# Mutating a minibinder against a Suttonella ornithocola protein

The target was a predicted membrane protein from Suttonella ornithocola.

Target sequence: MKKMIGFNIALFALGGCAMQHGGTASANQVSEWGLYTYGHEVRVFQPCGSETEWWAEADKEGVSEALEKASMAKAEQVGKPYQAVLAKIRHTLPEKATDGFAESYDAAVTITAVELIEPNGVCRES

Starting binder sequence: SNDPNSLYVVTIDYQGNEYIASVPAAAVDNGEDYEVYIFDIEGLSDEDKEALQERAKEEIERIKSQ

This is the structural model for those sequences.
Amino acid sequence: MKKMIGFNIALFALGGCAMQHGGTASANQVSEWGLYTYGHEVRVFQPCGSETEWWAEADKEGVSEALEKASMAKAEQVGKPYQAVLAKIRHTLPEKATDGFAESYDAAVTITAVELIEPNGVCRES
Amino acid sequence: SNDPNSLYVVTIDYQGNEYIASVPAAAVDNGEDYEVYIFDIEGLSDEDKEALQERAKEEIERIKSQ
Repeated sequence: MKKMIGFNIALFALGGCAMQHGGTASANQVSEWGLYTYGHEVRVFQPCGSETEWWAEADKEGVSEALEKASMAKAEQVGKPYQAVLAKIRHTLPEKATDGFAESYDAAVTITAVELIEPNGVCRES
Repeated sequence: SNDPNSLYVVTIDYQGNEYIASVPAAAVDNGEDYEVYIFDIEGLSDEDKEALQERAKEEIERIKSQ
């Protein structure tokens, strides 16, 4: 893990804030629940409680295998493609894509980890 | 969730390499004696595979207790 997130510091408020700002924003990555869908020309993550849909590709084959297999297995079980599965993932900050399938989405992210997949789970309202 | 298809997925660091492991959540949550699936470990020794199992189970317990 890169440390740091830049140079910030504790900057000034000694002691606390240079260390970590909650698990969701550290090191330019966010960890959150959302709905992941895999299918032909589709690799999409929609954070819970958000209307945005992001093109989402994993940077490790094991992570992509787990997510893709879960979405495809659900699609087979229900008899319809493009089935979303609830997952807790860590991803990079969203950035607008300028080409490829990602260009038609609100942004693109890289999925760097997944902790739990609940294919039939639902997002909780907050 | 009571979803039979739920999975714990963990990333573990072992001897300077990252490994991805997964296991049905029901096996973990029901207290079964489980083994995890670990991606891309062909060619590792039996000792390394056993150590990876132990490390993955430790990480799964950490996540479960959150």

All structures and outcomes here were predicted by computer, and none was tested in the lab.

## 1. F to Y at position 39, I to L at position 63, Q to N at position 66

This triple mutant was predicted to bind less strongly than the starting design, which remained the baseline. Originally, the binder's loop residue F39 rested against target G62 and E65, its helix residue I63 met target E115, and its terminal Q66 had no lasting contact. The candidate could not be placed reliably on the target, and no single mutation could be blamed.

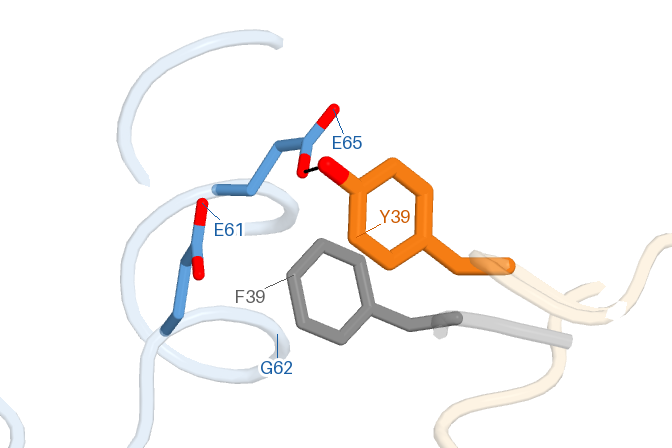
F to Y at position 39, with the old side chain in gray, the new one in orange, and target E61, G62 and E65 in blue. The close-ups each come from a single predicted structure, whose polar contacts are dashed; the description keeps to bonds found in a majority of the models.

## 2. V to W at position 9

With W at position 9, the computed interface was likely worse than the baseline's. V9, in the binder's first strand, lay against target V114 and I117 and shared a backbone hydrogen bond with target E115. The mutant had no dependable binding position, suggesting that tryptophan was too bulky for the place where the two proteins' strands paired.

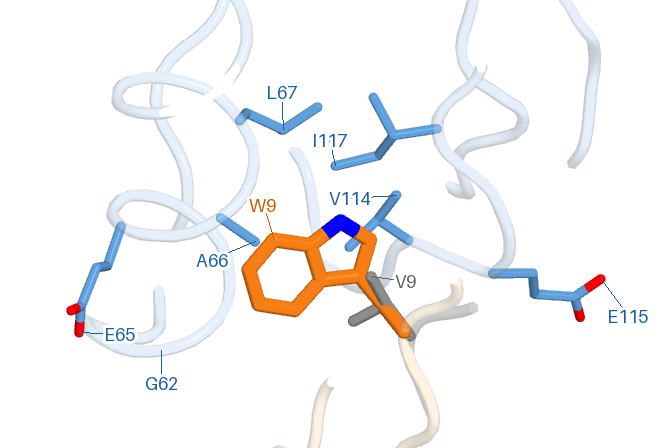
V to W at position 9, overlaid on the baseline pose, near target A66, V114, E115 and I117.

## 3. A to Q at position 26

Carrying Q at position 26, the binder formed a far stronger predicted interaction than the baseline did. Neither alanine nor glutamine at this site in its first helix kept in contact with the target. Elsewhere, binder Y37 settled against target E65 and formed a hydrogen bond with it. The effect was presumably indirect, though the contacts did not show how it arose. This candidate became the baseline.

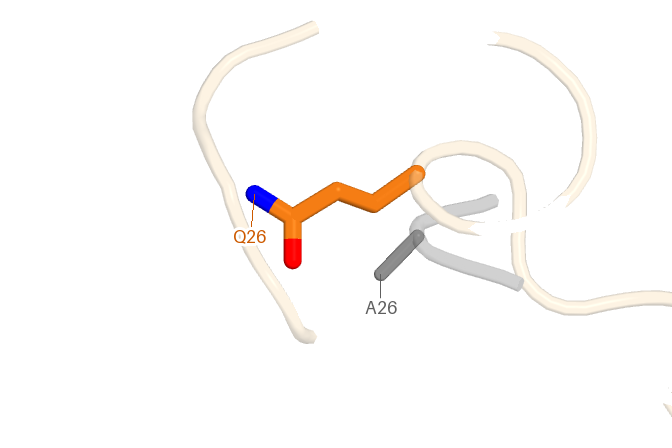
A to Q at position 26, with no target residue near enough to draw.

## 4. S to G at position 1, E to Q at position 18, A to S at position 25

Of the baseline and this candidate, the better predicted binder was the baseline, by a wide margin. Binder E18, in the second strand, had formed a salt bridge with target K60, while binder S1 and A25 only grazed target E118 and L116, respectively. No reliable complex emerged for the candidate. Losing the negative charge opposite the lysine may have mattered, but that mutation was not tested alone.

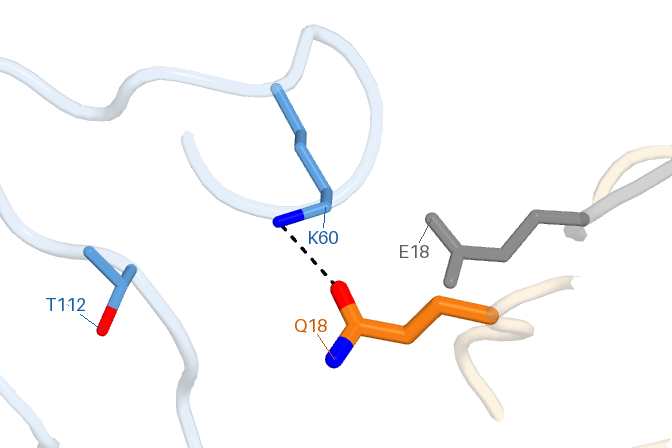
E to Q at position 18, beside target K60 and T112.

## 5. N to Y at position 5, Y to V at position 8, V to I at position 9

In the prediction, this candidate seemed to bind far less strongly than the baseline. Binder N5 had leaned on target P119 from a loop, while along the first strand Y8 had covered target L116 and V9 had met target V114 and I117. Reshaping these side chains together may have spoiled a close fit, but the candidate's placement was too uncertain to say where.

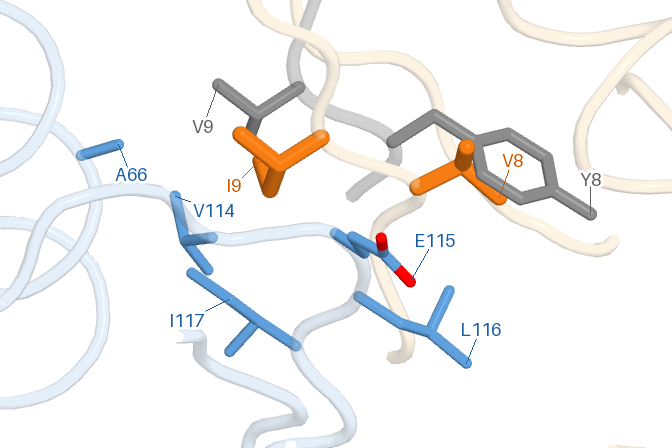
V to I at position 9 and Y to V at position 8, near target V114, E115, L116 and I117.

## 6. N to D at position 5

The modelled interface with D at position 5 was likely worse than the baseline's. Aspartate preserved this binder loop's contact with target P119 and added a hydrogen bond to target N120. The contacts therefore did not explain the decline, and an extra hydrogen bond proved no guarantee of improvement.

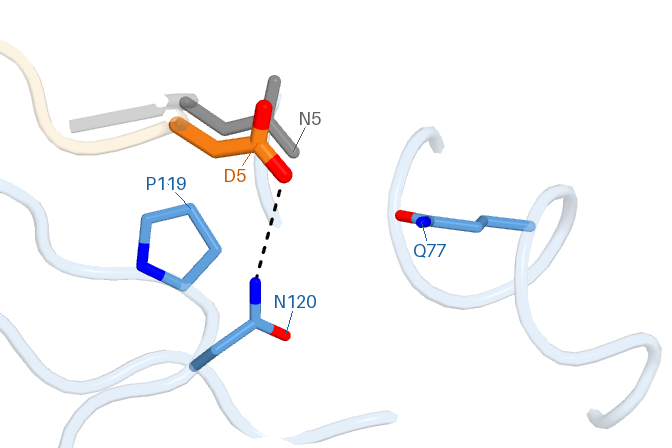
N to D at position 5, with target Q77, P119 and N120.

## 7. I to V at position 20

With V at position 20, the binder's predicted interaction roughly matched that of the baseline, which stayed in place. Both isoleucine and valine reached from the binder's second strand to G62 and V63 in a target helix. Both are branched and nonpolar, and valine, one carbon smaller, apparently covered the patch well enough.

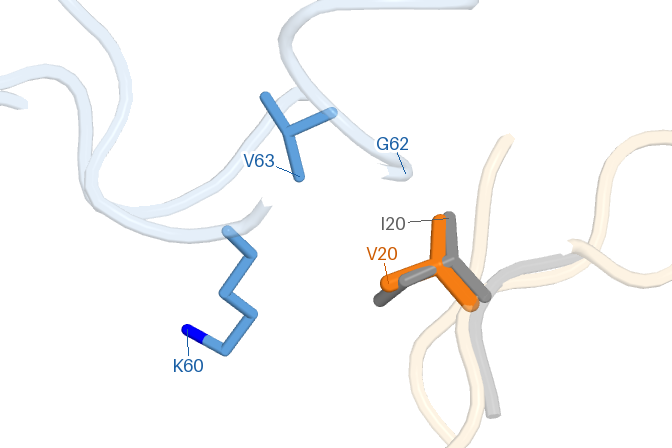
I to V at position 20, facing target K60, G62 and V63.

## 8. N to D at position 5, T to I at position 11, I to V at position 20

Between this candidate and the baseline, the prediction favored the candidate. In the binder's first strand, T11 had lacked a persistent partner, whereas I11 lay against target K60 and A113. Binder V20 kept target G62 and V63 and also reached K60, while binder D5 stayed on target P119.

Isoleucine plausibly suited the alanine's methyl group and the lysine's hydrocarbon stem. Neither of the other mutations had helped alone, but I11 was never tested separately, so the gain belonged to the combination. All three were carried into the new baseline.

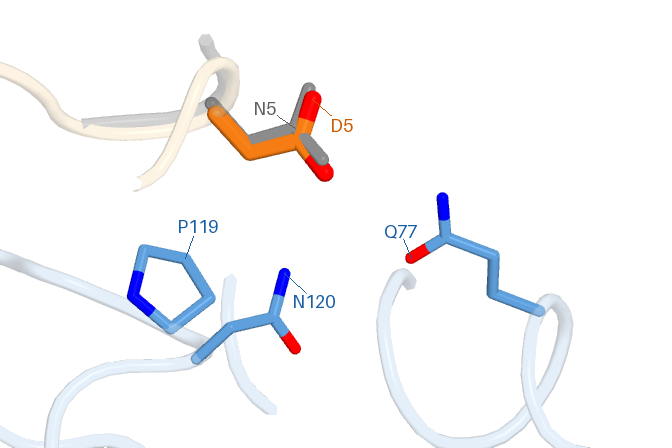
N to D at position 5, shown near target Q77, P119 and N120.

## 9. E to S at position 18

The serine variant was predicted to bind about as strongly as the baseline and was not kept. By now, binder E18 only brushed target K60, without the earlier salt bridge, and S18 did the same. There was apparently little to lose by removing the charge.

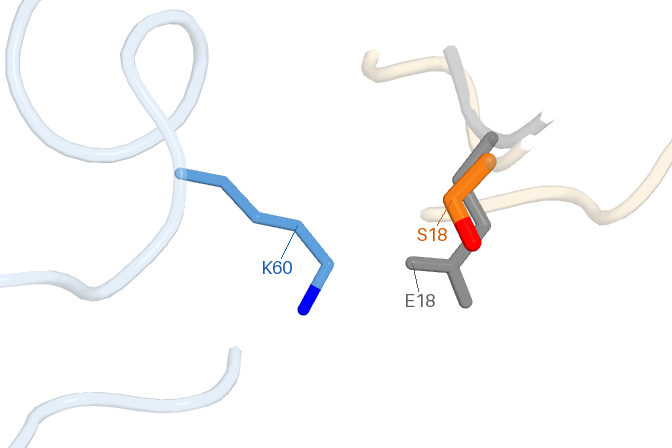
E to S at position 18, next to target K60.

## 10. E to P at position 18

The computed interface with P at position 18 was likely on a par with the baseline's. Proline made fuller contact with target K60 than glutamate had, but it also tends to fit poorly in strands. Those effects may have cancelled, or the position may simply have mattered little at this stage. The baseline retained E18.

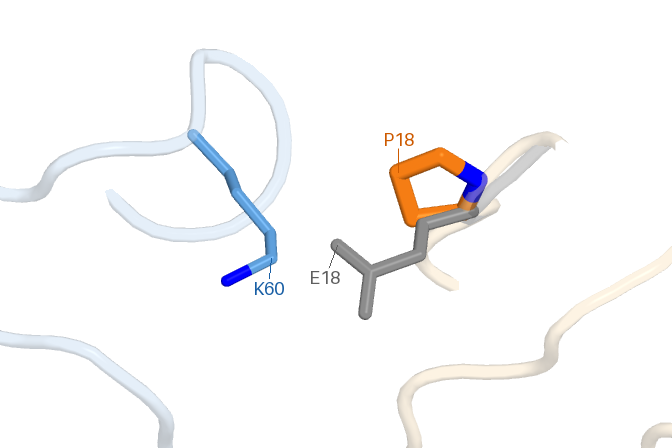
E to P at position 18, next to target K60.

## 11. S to A at position 6

Carrying A at position 6, the binder formed a stronger predicted interaction than the baseline did. Serine and alanine both rested on target E118 from the binder's opening loop, and nearby binder D3 now touched E118 too. Removing the hydroxyl may have let this loop sit more snugly against the target. The candidate became the baseline.

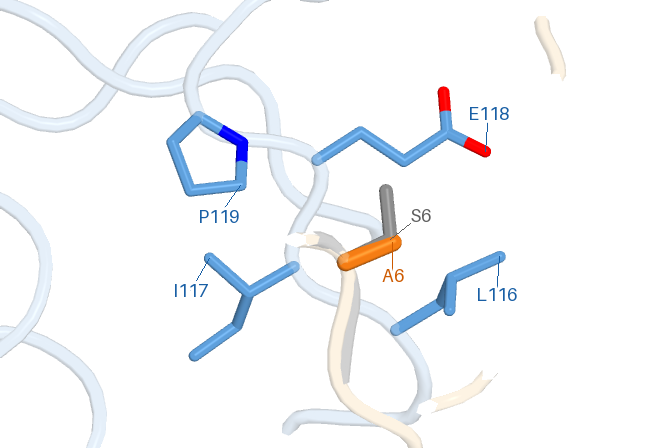
S to A at position 6, with the old binder overlaid on the new pose, beside target L116, I117, E118 and P119.

## 12. V to K at position 20

Of the baseline and the lysine variant, the baseline was by far the better predicted binder. Binder V20 had covered target G62 and V63, whereas K20 formed a salt bridge with target E65, and the whole binder shifted. Binder V9 gained contact with target A66, and binder R62 and I63 met target E115, the arginine through a salt bridge.

However, binder I11 left target K60 and A113, and binder Y37 lost its hydrogen bond to target E65. A long, charged side chain probably could not fit valine's nonpolar site, and the new contacts did not compensate.

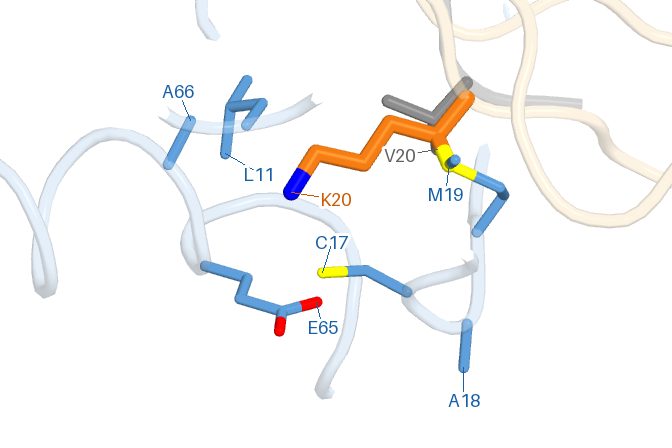
V to K at position 20, with the old binder overlaid on the new pose, near target L11, C17, A18, M19, E65 and A66.

## 13. D to S at position 3, V to A at position 20, Y to M at position 37

This candidate was expected to bind far less strongly than the baseline. Binder D3 had touched target E118 and hydrogen bonded to both the backbone and side chain of target N120. Binder V20 had covered target G62 and V63, and the binder's loop residue Y37 had hydrogen bonded to target E65.

Serine has less reach, alanine less surface, and methionine no hydroxyl. Any of these could have hurt, and the candidate gave no trustworthy arrangement to inspect.

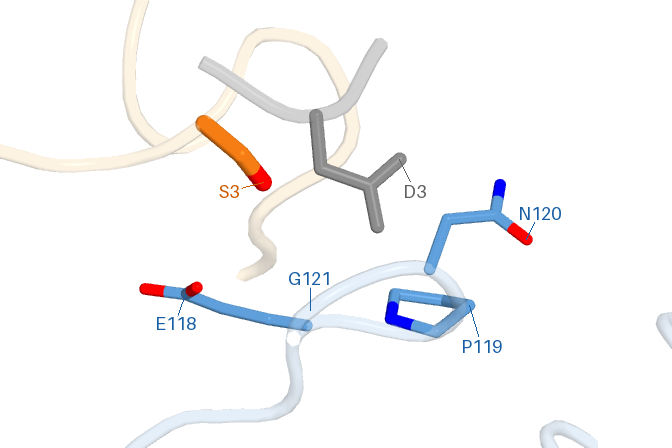
D to S at position 3, with target E118, P119, N120 and G121.

## 14. N to R at position 17

With R at position 17, the modelled interface was likely about equal to the baseline's. Neither asparagine nor arginine engaged the target consistently from this site in the binder's second strand, which probably explained why added length and charge made so little difference. The mutation was not retained.

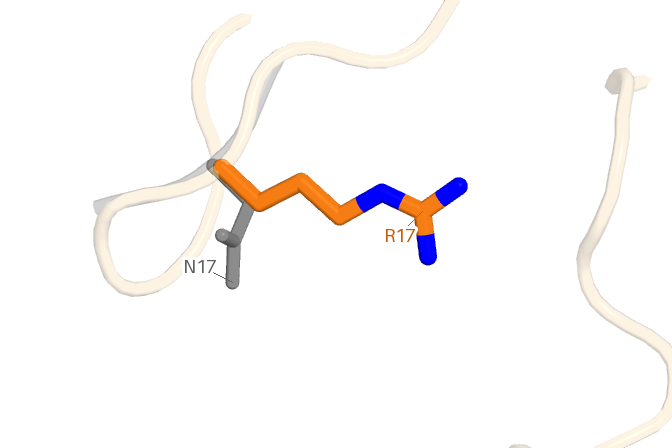
N to R at position 17, with no target residue close enough to show.

## 15. V to N at position 20

With N at position 20, the binder's predicted interaction was far weaker than the baseline's. Asparagine kept valine's contact with target G62 but lost V63. Binder I11 again parted from target K60 and A113, and the hydrogen bond from binder Y37 to target E65 disappeared. New contacts from binder L7 to target I117 and binder F39 to target A66 did not make up the difference. Since asparagine is close to valine in size, its polarity was a likely cause.

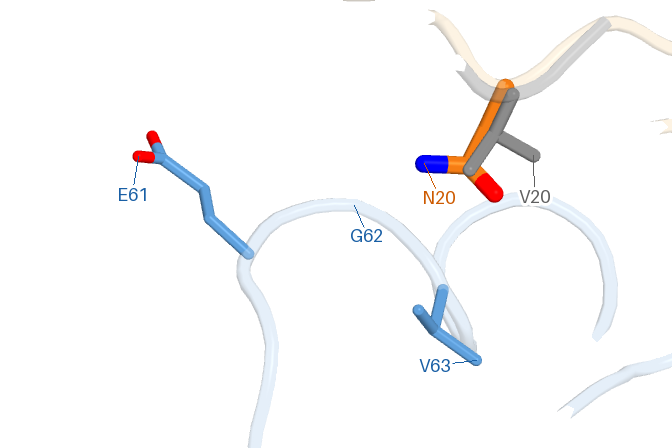
V to N at position 20, facing target E61, G62 and V63.

## 16. D to T at position 3, V to F at position 9, Y to A at position 37

Between this candidate and the baseline, the prediction heavily favored the baseline. There, binder D3 and Y37 had hydrogen bonded to target N120 and E65, respectively, and binder V9 had nestled against target V114 and I117. The candidate's binding position was unresolved. Phenylalanine may have crowded the paired strands, as suspected for tryptophan, but the other mutations could equally have been responsible.

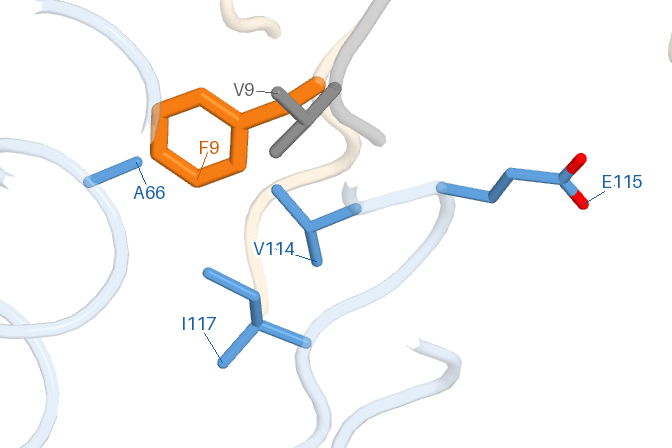
V to F at position 9, overlaid on the baseline pose, near target A66, V114, E115 and I117.

## 17. F to N at position 39

As modelled, the asparagine variant seemed to bind less strongly than the baseline. The ring of binder F39 had spread across target E61, G62 and E65, whereas N39 offered a hydrogen bond to E65. Binder Y37 lost its own bond to that glutamate, although binder I63 gained contact with target E115. A small polar group was apparently a poor substitute for a broad ring against the helix.

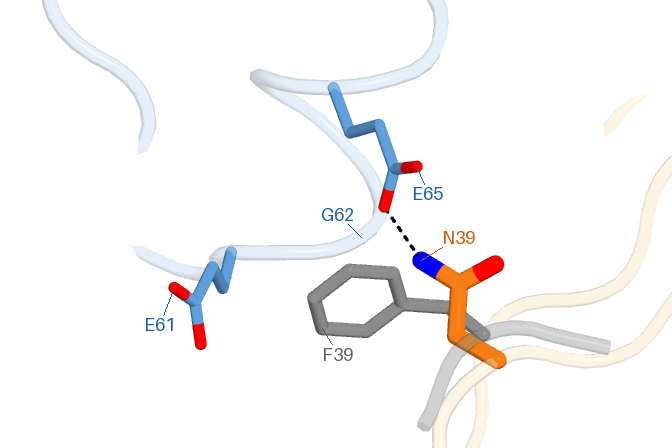
F to N at position 39, beside target E61, G62 and E65.

## 18. F to Y at position 39

The computed interface with Y at position 39 was likely worse than the baseline's. Tyrosine kept phenylalanine's contacts with target G62 and E65 but exchanged E61 for A66. Meanwhile, binder Y37 switched its hydrogen bond from target E65 to K69. The added hydroxyl may have nudged both rings into a less favorable arrangement, and the baseline kept F39.

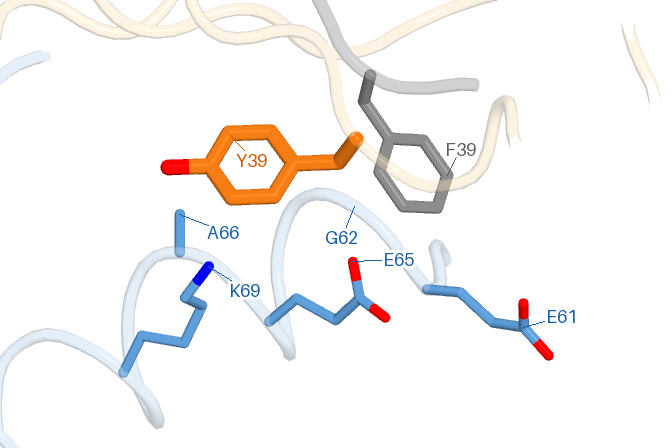
F to Y at position 39, near target E61, G62, E65, A66 and K69.

## The resulting design

The best design overall was candidate 11, predicted to bind far better than the starting sequence, with a confidently modelled interface. It carried N to D at position 5, S to A at position 6, T to I at position 11, I to V at position 20 and A to Q at position 26.

Final binder sequence: SNDPDALYVVIIDYQGNEYVASVPAQAVDNGEDYEVYIFDIEGLSDEDKEALQERAKEEIERIKSQ

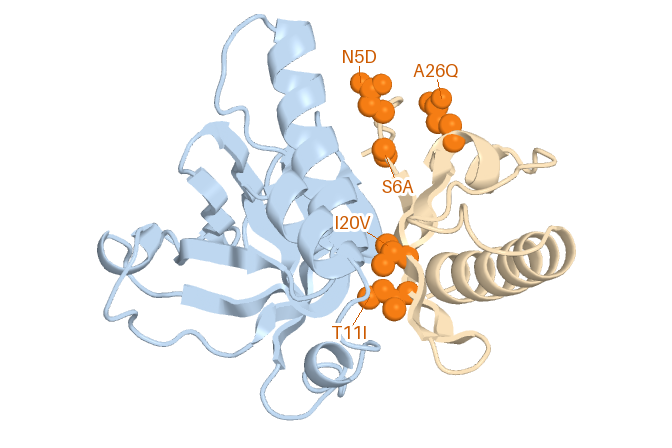
The final complex, with the target in pale blue, the binder in pale orange, and side chains that differ from the start as orange spheres.

## What this target wants from a binder

The predictions favored a binder strand paired with a target strand, through backbone hydrogen bonds from binder L7 and V9 to target I117 and E115, with binder Y8 resting on target L116. Compact valine appeared to suit position 9, where tryptophan hurt. Binder I11 extended the contact to target K60 and A113 as part of a favorable combination. In the binder's opening loop, the preferred arrangement had D3 hydrogen bonding to target N120 and a small alanine at position 6 against target E118.

Against the target helix, the predictions favored branched, nonpolar valine or isoleucine at binder position 20, phenylalanine at 39, and tyrosine at 37 donating a hydrogen bond to target E65. That bond appeared with binder Q26, which itself lay outside the interface.

The clearest things to avoid in the binder were lysine or asparagine at position 20, asparagine or tyrosine at 39, and great bulk at 9. Positions 17 and 18 tolerated the single mutations tried. Overall, the predictions favored preserving close nonpolar contact over trading it for new hydrogen bonds or salt bridges.